Student: The target is a DUF2513 domain-containing protein from Enterobacterales.

Target sequence: MKRDWDLLRKMLVDVEEENDFFAALPAEPQSDAYSHVELYLSEYERWEAACNYFYGHTELLLDSELITGIQILSGGNGYHGFKLTSGLRLTSKGHDLLDTMRTPVLWESIKSTAKKKGVELSFDAVKVLGVAALKHLVG

Starting binder sequence: NMTEEEFLAEAAEHFSEDIAAVAAELFAGGITEEGLEELMAEIREKIKTSEGEDARRLAKLYLITRGYLRMRRSR

Folding the sequences together gives this model.
């Protein structure tokens, strides 16, 4: 799964602002809502993919120590939900990274600079490019 | 994690007579990944000629069987 940096930014904002972080998850399709079962099965697969995509990005934030206070529940069939532990929040590293991504002008400058220089974004690269972009805007 | 017993109990609520006969044959020597794949294919074929509640029951059985197969493969 490639990192979706716009999603990662939005997720960090949602944690900081105490928005409903999991509101982006689609509702599970119910078979009785469909007159054609093949459509239900197709929508079920789309729903699974969307959940795996969102929870996969949540685990990237957890693994990188940018957020904490939750545990993602997974099984052999993919991600199945979450459990609150100490309560979903940004870490100190998460706050620092979000400060470099926060404003749309700065964020677009970071993405533009990475594309122009052929640099693949990482969490560390975003911090470095954020400092450079801020220096340009002030200057 | 779903056990074999939990799989069979969950699946049993959704078998049609003919799919139950197919499953009994496929699982006679034990539940294998190949048997689960063949059962999924049989269910998908039966769905094509099924409607209404029968089709929804088969769809549920398909997803239960697929989930169990995926869990065994992730072990």
């Amino acid at each position: 799964m490639k990192r979706d940096w716009d999603l990662l930014r939005k997720m960090l904002v949602d944690v900081e602002e105490e928005n409903d972080f999991f509101a982006a998850l689609p509702a599970e399709p119910q078979s009785d809502a469909y007159s054609h079962v093949e459509l239900y099965l197709s929508e079920y697969e789309r729903w699974e993919a969307a959940c795996n995509y969102f929870y996969g990005h949540t685990e990237l934030l957890l693994d990188s120590e940018l957020i904490t206070g939750i545990q993602i529940l997974s099984g052999g069939n993919g991600y199945h939900g979450f459990k609150l532990t100490s309560g979903l929040r940004l870490t100190s590293k998460g706050h620092d990274l979000l400060d470099t991504m926060r404003t749309p002008v700065l964020w677009e400058s970071i993405k533009s600079t990475a594309k122009k220089k052929g640099v693949e974004l990482s969490f560390d690269a975003v911090k470095v490019l954020g400092v450079a972009a801020l220096k340009h805007l002030v200057g | 994690n779903m056990t074999e017993e939990e799989f069979l109990a969950e699946a049993a609520e959704h078998f049609s007579e003919d799919i139950a006969a197919v499953a009994a044959e496929l699982f006679a020597g034990g539940i294998t990944e190949e048997g689960l794949e063949e059962l999924m294919a049989e269910i998908r074929e039966k769905i094509k000629t099924s409607e209404g509640e029968d089709a929804r029951r088969l769809a549920k059985l398909y997803l239960i069987t697929r989930g169990y197969l995926r869990m065994r493969r992730s072990r």

The outcomes and the target–binder structures behind them are all computed, not measured.

In helix 4 of the binder, A55 rests against target V37 and M71 grazes target G76. After A55I and M71L, how well does it bind?

Tutor: Probably less well than before, so the starting design remains the current lead. The binder docks differently, with I55 against target S31 and Y40 and L71 making no lasting contact. Isoleucine may crowd the interface, but the two mutations aren't separated here.

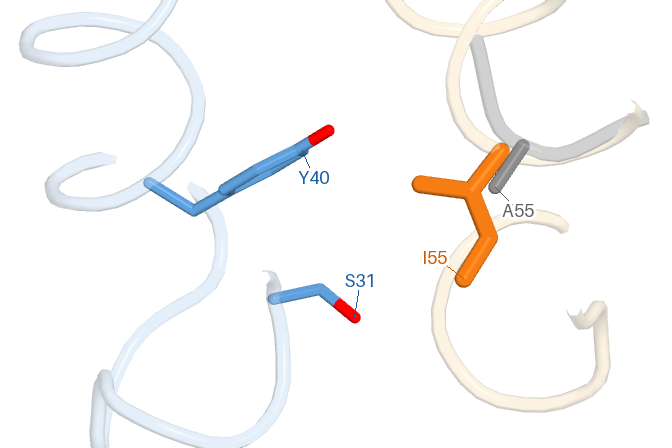
A55I beside target S31 and Y40, old binder overlaid on the new pose, with the old side chain gray, the new orange and target residues blue. These views use one predicted model apiece and draw its polar contacts as dashes; the text goes by what most predictions agree on, which may be fewer bonds.

Student: Judge M71L alone, at that light contact with target G76: does binding drop?

Tutor: No, predicted binding climbs, and this becomes the current lead. L71 itself doesn't hold the target, but helix 1 engages: F7 meets target G76, H14 hydrogen-bonds to target E28, and F15 meets target Y44. Leucine may help indirectly by settling the helices. This also implicates A55I in the previous loss.

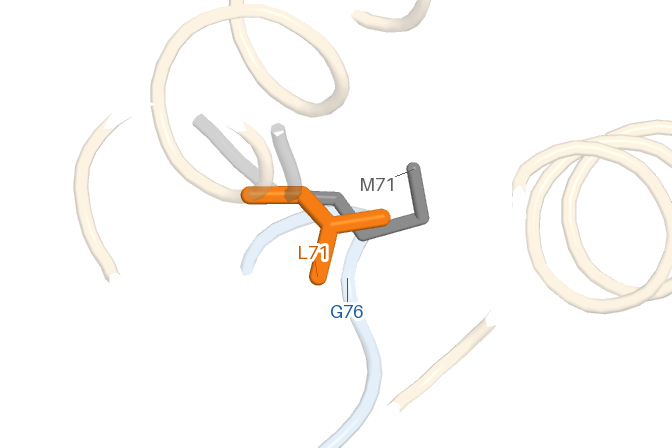
M71L with target G76.

Student: L63 nestles against target Y40, L41 and Y44, while G67 skims target G76. How do L63A and G67K affect recognition?

Tutor: Predicted recognition suffers badly, and no reliable binding arrangement emerges. Alanine would leave a hydrophobic patch underfilled, and lysine may not fit where glycine sat. Either could be responsible.

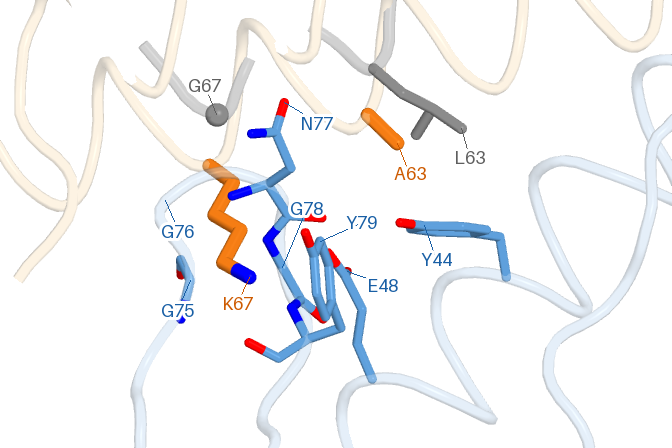
L63A and G67K overlaid on the earlier pose, near target Y44, E48 and G75–Y79.

Student: R56 lies against target S31 and D32, and R70 forms a salt bridge with target E48. What's the verdict on R56P with R70Y?

Tutor: Very unfavourable, with much weaker predicted binding. P56 only brushes target V37, and Y70 has no stable partner. Proline may disrupt helix 4, and tyrosine can't replace the charge pair, though I can't divide the blame.

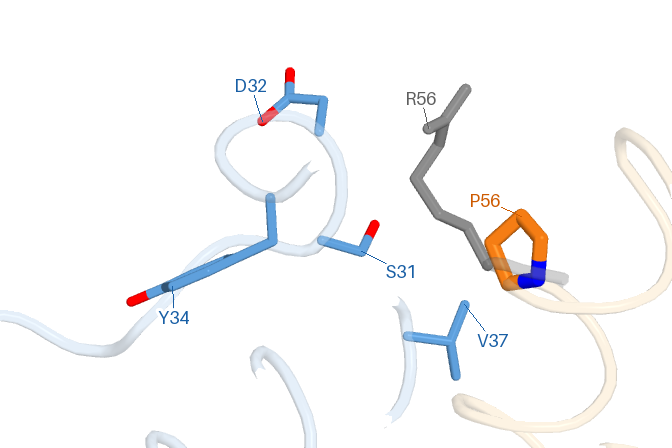
R56P with target S31, D32, Y34 and V37.

Student: H14, in helix 1, hydrogen-bonds to target E28 and touches Y79. Is H14R worth pursuing?

Tutor: Not for binding, which is predicted to be about unchanged, so H14 stays. Arginine makes a salt bridge to target E28, hydrogen-bonds to Y44 and touches H80. Those gains may be offset by the cost of immobilising a long side chain.

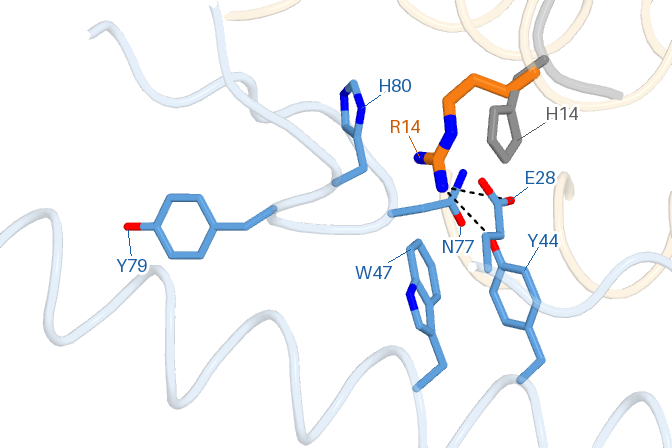
H14R with target E28, Y44, Y79 and H80.

Student: N1, at the binder's tip, has no lasting target contact. After N1S, how well does it bind?

Tutor: Probably about as well as before, and the current lead stands. Serine doesn't engage either, so swapping small polar residues here seems to matter little.

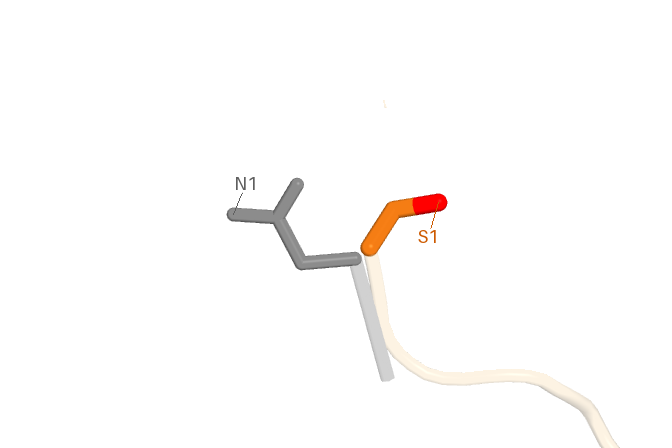
N1S, with no target residue near enough to show.

Student: E10, in helix 1, hydrogen-bonds to the backbone of target G76. Does binding drop with E10Q?

Tutor: No, it's predicted to hold steady, and we keep E10. Q10 lies against target Y79, while binder M2 gains a backbone hydrogen bond with target S74 and touches H80. Binder F7 and I47 lose contacts with target G76 and V37, respectively. The trade seems even, suggesting the charge is dispensable.

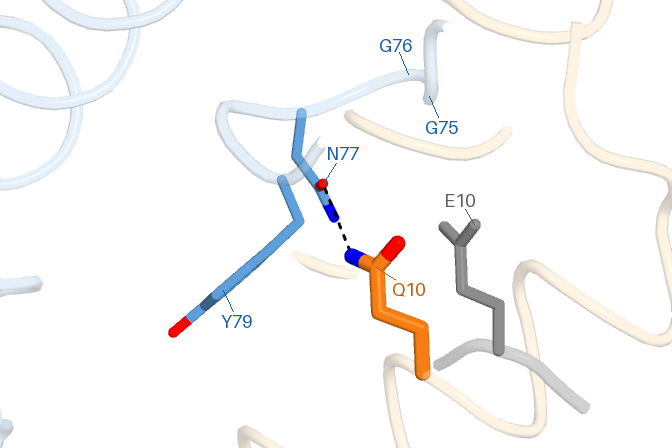
E10Q with target G75, G76, N77 and Y79.

Student: H14 contacts target E28 and Y79, and neighbouring F15 touches target Y44. What do H14W and F15W do to recognition?

Tutor: Recognition suffers in the prediction. Neither tryptophan keeps a stable contact, and F7 leaves target G76, although I47 reaches target E38. One or both larger rings may prevent helix 1 from seating.

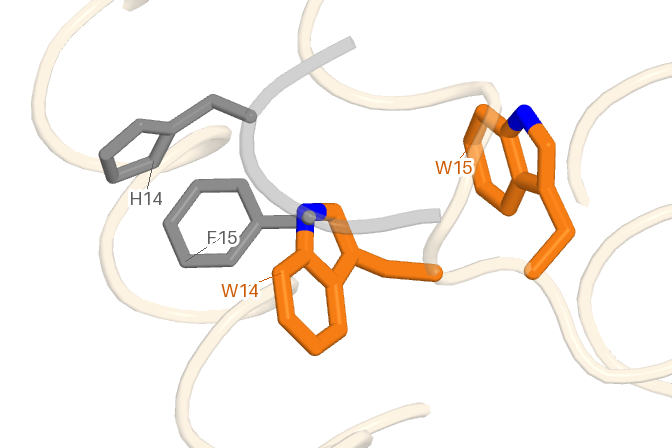
H14W and F15W, old binder overlaid on the new pose, with no target residue near enough to show.

Student: What's the verdict on R56K, where arginine meets target S31 and D32?

Tutor: Strongly unfavourable: predicted binding is far weaker. Lysine forms a salt bridge with target D32, but binder F7, H14 and F15 lose their links to target G76, E28 and Y44. Positive charge alone seems insufficient. Arginine's reach and flat tip may help position the whole binder.

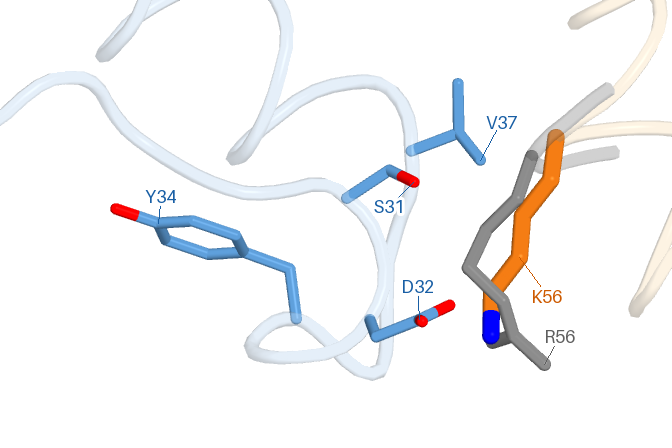
R56K with target S31, D32, Y34 and V37.

Student: A11 grazes target N77. Binder R44, in helix 3, pairs with target E38 and touches L41. Is A11N with R44G worth pursuing?

Tutor: No, it's predicted to bind far worse. Neither new residue holds the target, and those same three helix 1 contacts vanish, though L71 reaches target G76. Glycine removes a salt bridge and may loosen helix 3, but asparagine could also contribute.

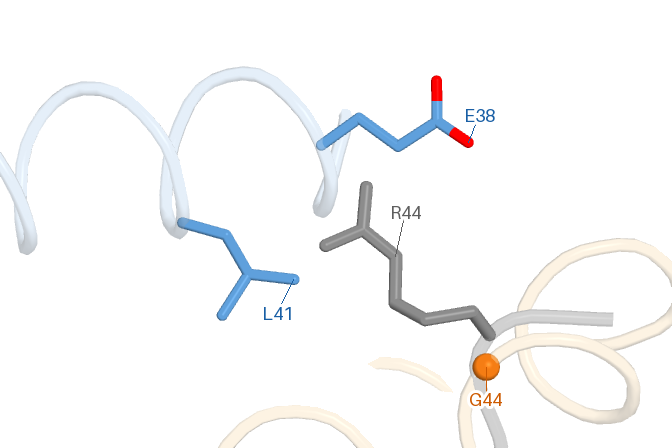
R44G with target E38 and L41.

Student: Again A11 skims target N77, and A55 rests on target V37. After A11L and A55D, how well does it bind?

Tutor: Probably far less well, with no dependable docking arrangement. Aspartate puts a charge against hydrophobic valine, and leucine may crowd the target's loop. Both alanines may suit tight spaces, but neither has been changed alone.

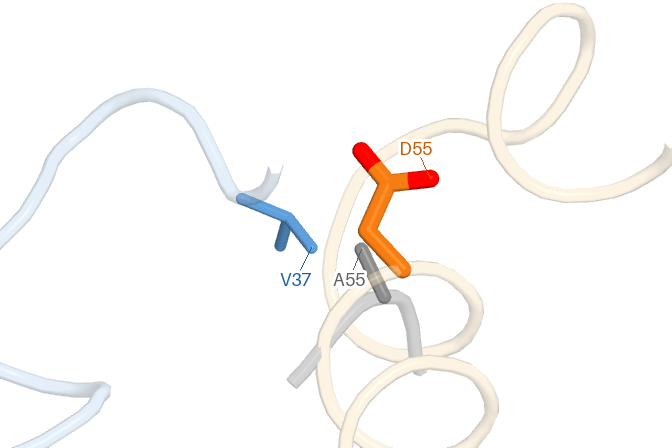
A55D with target V37.

Student: F7 lies on target G76 and N77, and E10 hydrogen-bonds to that G76's backbone. Judge F7R with E10V: does binding drop?

Tutor: Yes, predicted binding drops. R7 meets target G75, and V10 touches target L73, S74, G75 and Y79. Binder M2 and R70 gain contacts too, but F15 leaves target Y44. Losing the flat ring or the polar side chain may shift helix 1 unhelpfully.

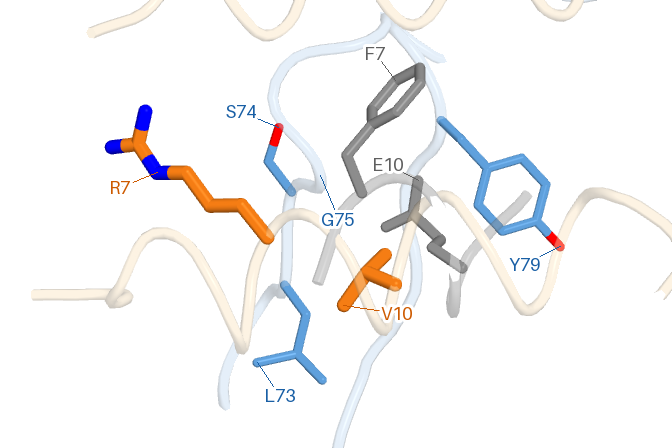
F7R and E10V with target L73, S74, G75 and Y79, old binder overlaid on the new pose.

Student: N1 has no steady partner, while Y62, in helix 4, leans on target L41. How do N1S and Y62I affect recognition?

Tutor: Predicted recognition improves, and both join M71L in the current lead. S1 stays unengaged, and I62 keeps target L41. Binder A59 gains target V37, and L63 gains a backbone hydrogen bond with target N77, although H14 loses target E28. Since N1S alone was neutral, Y62I probably deserves the credit, its smaller hydrophobic side chain perhaps letting helix 4 sit closer.

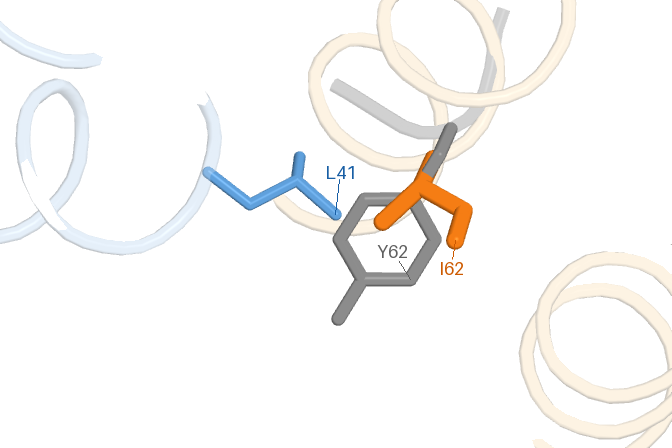
Y62I with target L41.

Student: M2, near the binder's tip, now touches target G75, and I62 touches target L41. What's the verdict on M2S with I62Y?

Tutor: Very unfavourable, with much weaker binding expected. S2 disengages, Y62 hardly reaches target L41, and binder F7 and E10 lose their hold on target G75–G76. Restoring tyrosine plausibly undoes the last gain, but losing methionine may matter too.

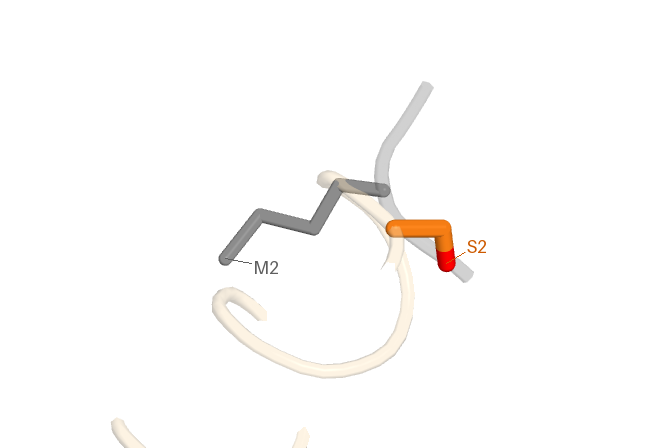
M2S, old binder overlaid on the new pose, with no target residue near enough to show.

Student: R70, in helix 4, now forms salt bridges with target E45 and E48. Is R70Q worth pursuing?

Tutor: Not for binding; the prediction is about the same, so R70 stays. Glutamine merely brushes target E48. Those salt bridges seem dispensable, perhaps because binder R66 pairs with the same glutamates.

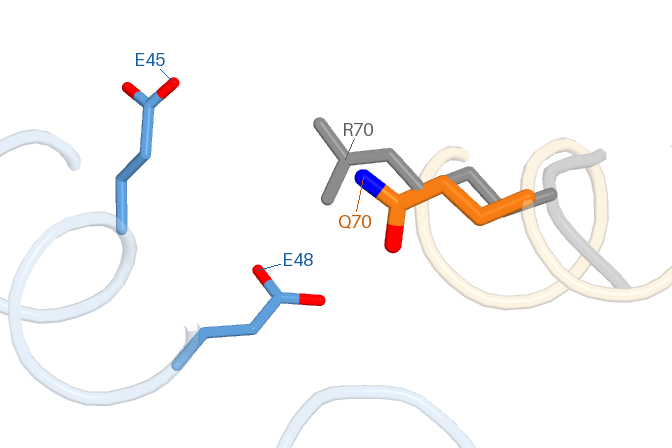
R70Q with target E45 and E48.

Student: And after R70H, at that same contact with target E45 and E48, how well does it bind?

Tutor: Probably far less well. H70 finds no stable partner. Binder M2 loses target G75, and E10 and H14 lose target Y79, although F7 gains target N77 and H14 regains E28. Since glutamine was tolerated, lost charge can't explain it alone. A ring may fit poorly here, which would also be consistent with the design containing R70Y.

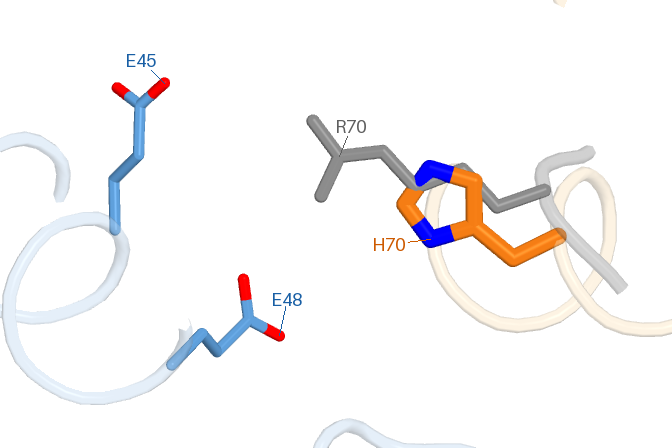
R70H with target E45 and E48.

Student: In the current lead, R56 touches target S31. Judge R56F: does binding drop?

Tutor: Yes, it's predicted to drop. Phenylalanine spreads across target S31, Y34, H36, V37 and Y40, and binder K60 and H14 gain hydrogen bonds to target S31 and E28, respectively. Yet F7 and E10 slip off target G75–G76. As with lysine, a local gain seems to cost helix 1 its placement.

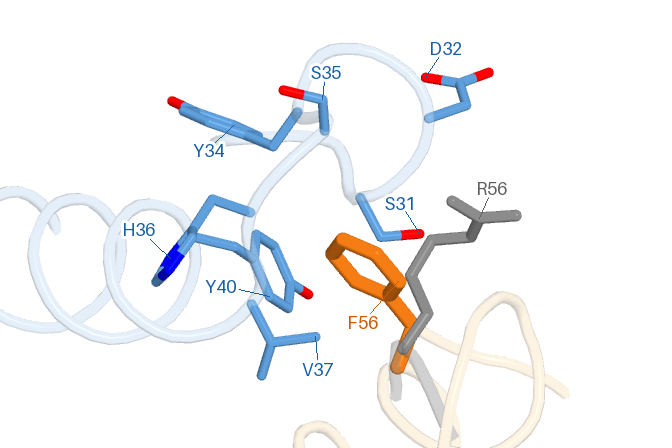
R56F with target S31, Y34, H36, V37 and Y40.

Student: H14 now lies against target Y79. What does H14I do to recognition?

Tutor: Recognition is predicted to suffer severely, leaving no trustworthy pose to inspect. Histidine and the tolerated arginine both offer flat, polar groups beside the tyrosine, which branched, nonpolar isoleucine lacks. The tryptophan design suggests size may matter too, though it also changed F15.

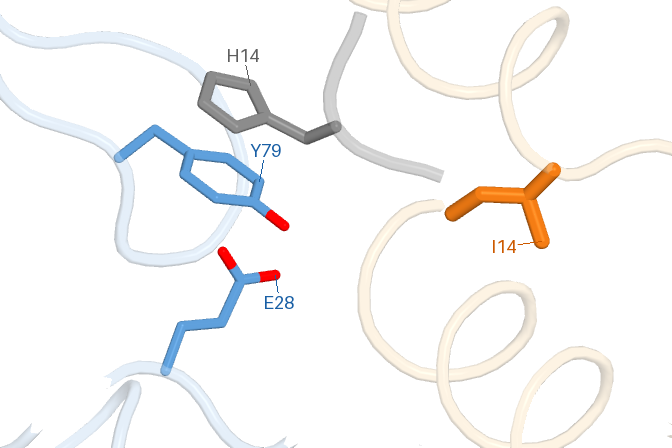
H14I overlaid on the earlier pose, with target E28 and Y79.

Student: E10 touches target G75 and Y79 and hydrogen-bonds to the G76 backbone. What's the verdict on E10V alone?

Tutor: Strongly unfavourable, with far weaker predicted binding. Valine keeps only target Y79, F7 leaves target G76, and L63 loses its hydrogen bond with target N77. Given that glutamine was tolerated, this position probably needs length and polarity more than charge. Valine is also a poorer helix former.

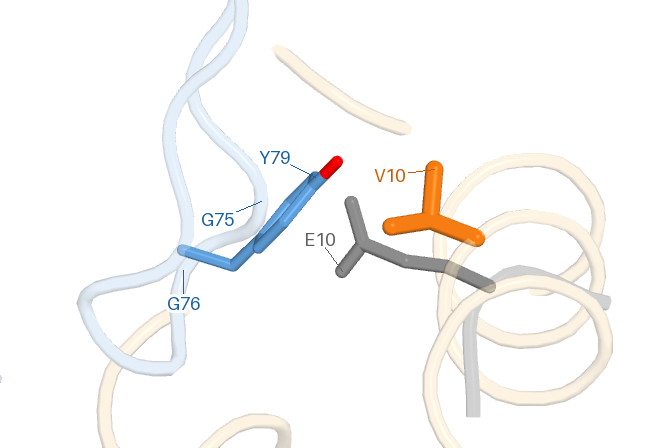
E10V with target G75, G76 and Y79.

Student: Which design comes out best overall?

Tutor: The one carrying N1S, Y62I and M71L. It is predicted to bind far better than the start, with a confidently modelled interface.

Final binder sequence: SMTEEEFLAEAAEHFSEDIAAVAAELFAGGITEEGLEELMAEIREKIKTSEGEDARRLAKLILITRGYLRLRRSR

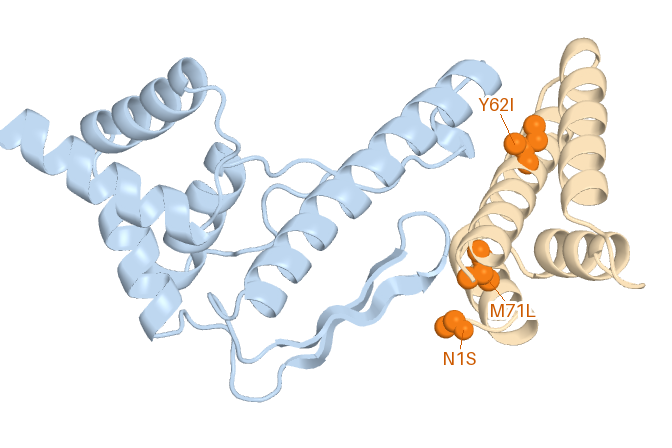
The final complex, with the target pale blue, the binder pale orange and side chains differing from the start as orange spheres.

Student: So what does this target want from a binder?

Tutor: The predictions favor two cooperating surfaces. On helix 4, binder A55, A59, I62 and L63 cover the hydrophobic patch of target V37, Y40, L41 and Y44. Small residues seem to suit 55 and 59, and medium aliphatic ones 62 and 63. Arginine is preferred at 56, beside target S31. Binder R66 and R70 pair with target E45 and E48, though glutamine also serves at 70. Leucine at 71 helps without a steady contact.

On the other surface, binder M2, F7, E10, H14 and F15 lie along target G75, G76, Y79 and Y44. The predictions favor a long polar residue at 10 and histidine or arginine at 14. They also support keeping M2 and both phenylalanines, though these were only changed in pairs.

Avoid valine at 10, isoleucine at 14, histidine at 70, and lysine or phenylalanine at 56. Be wary of bulk or charge at 55, and of proline or glycine introduced into helices. Above all, an extra local contact is a poor bargain in these predictions when helix 1 loses its seat.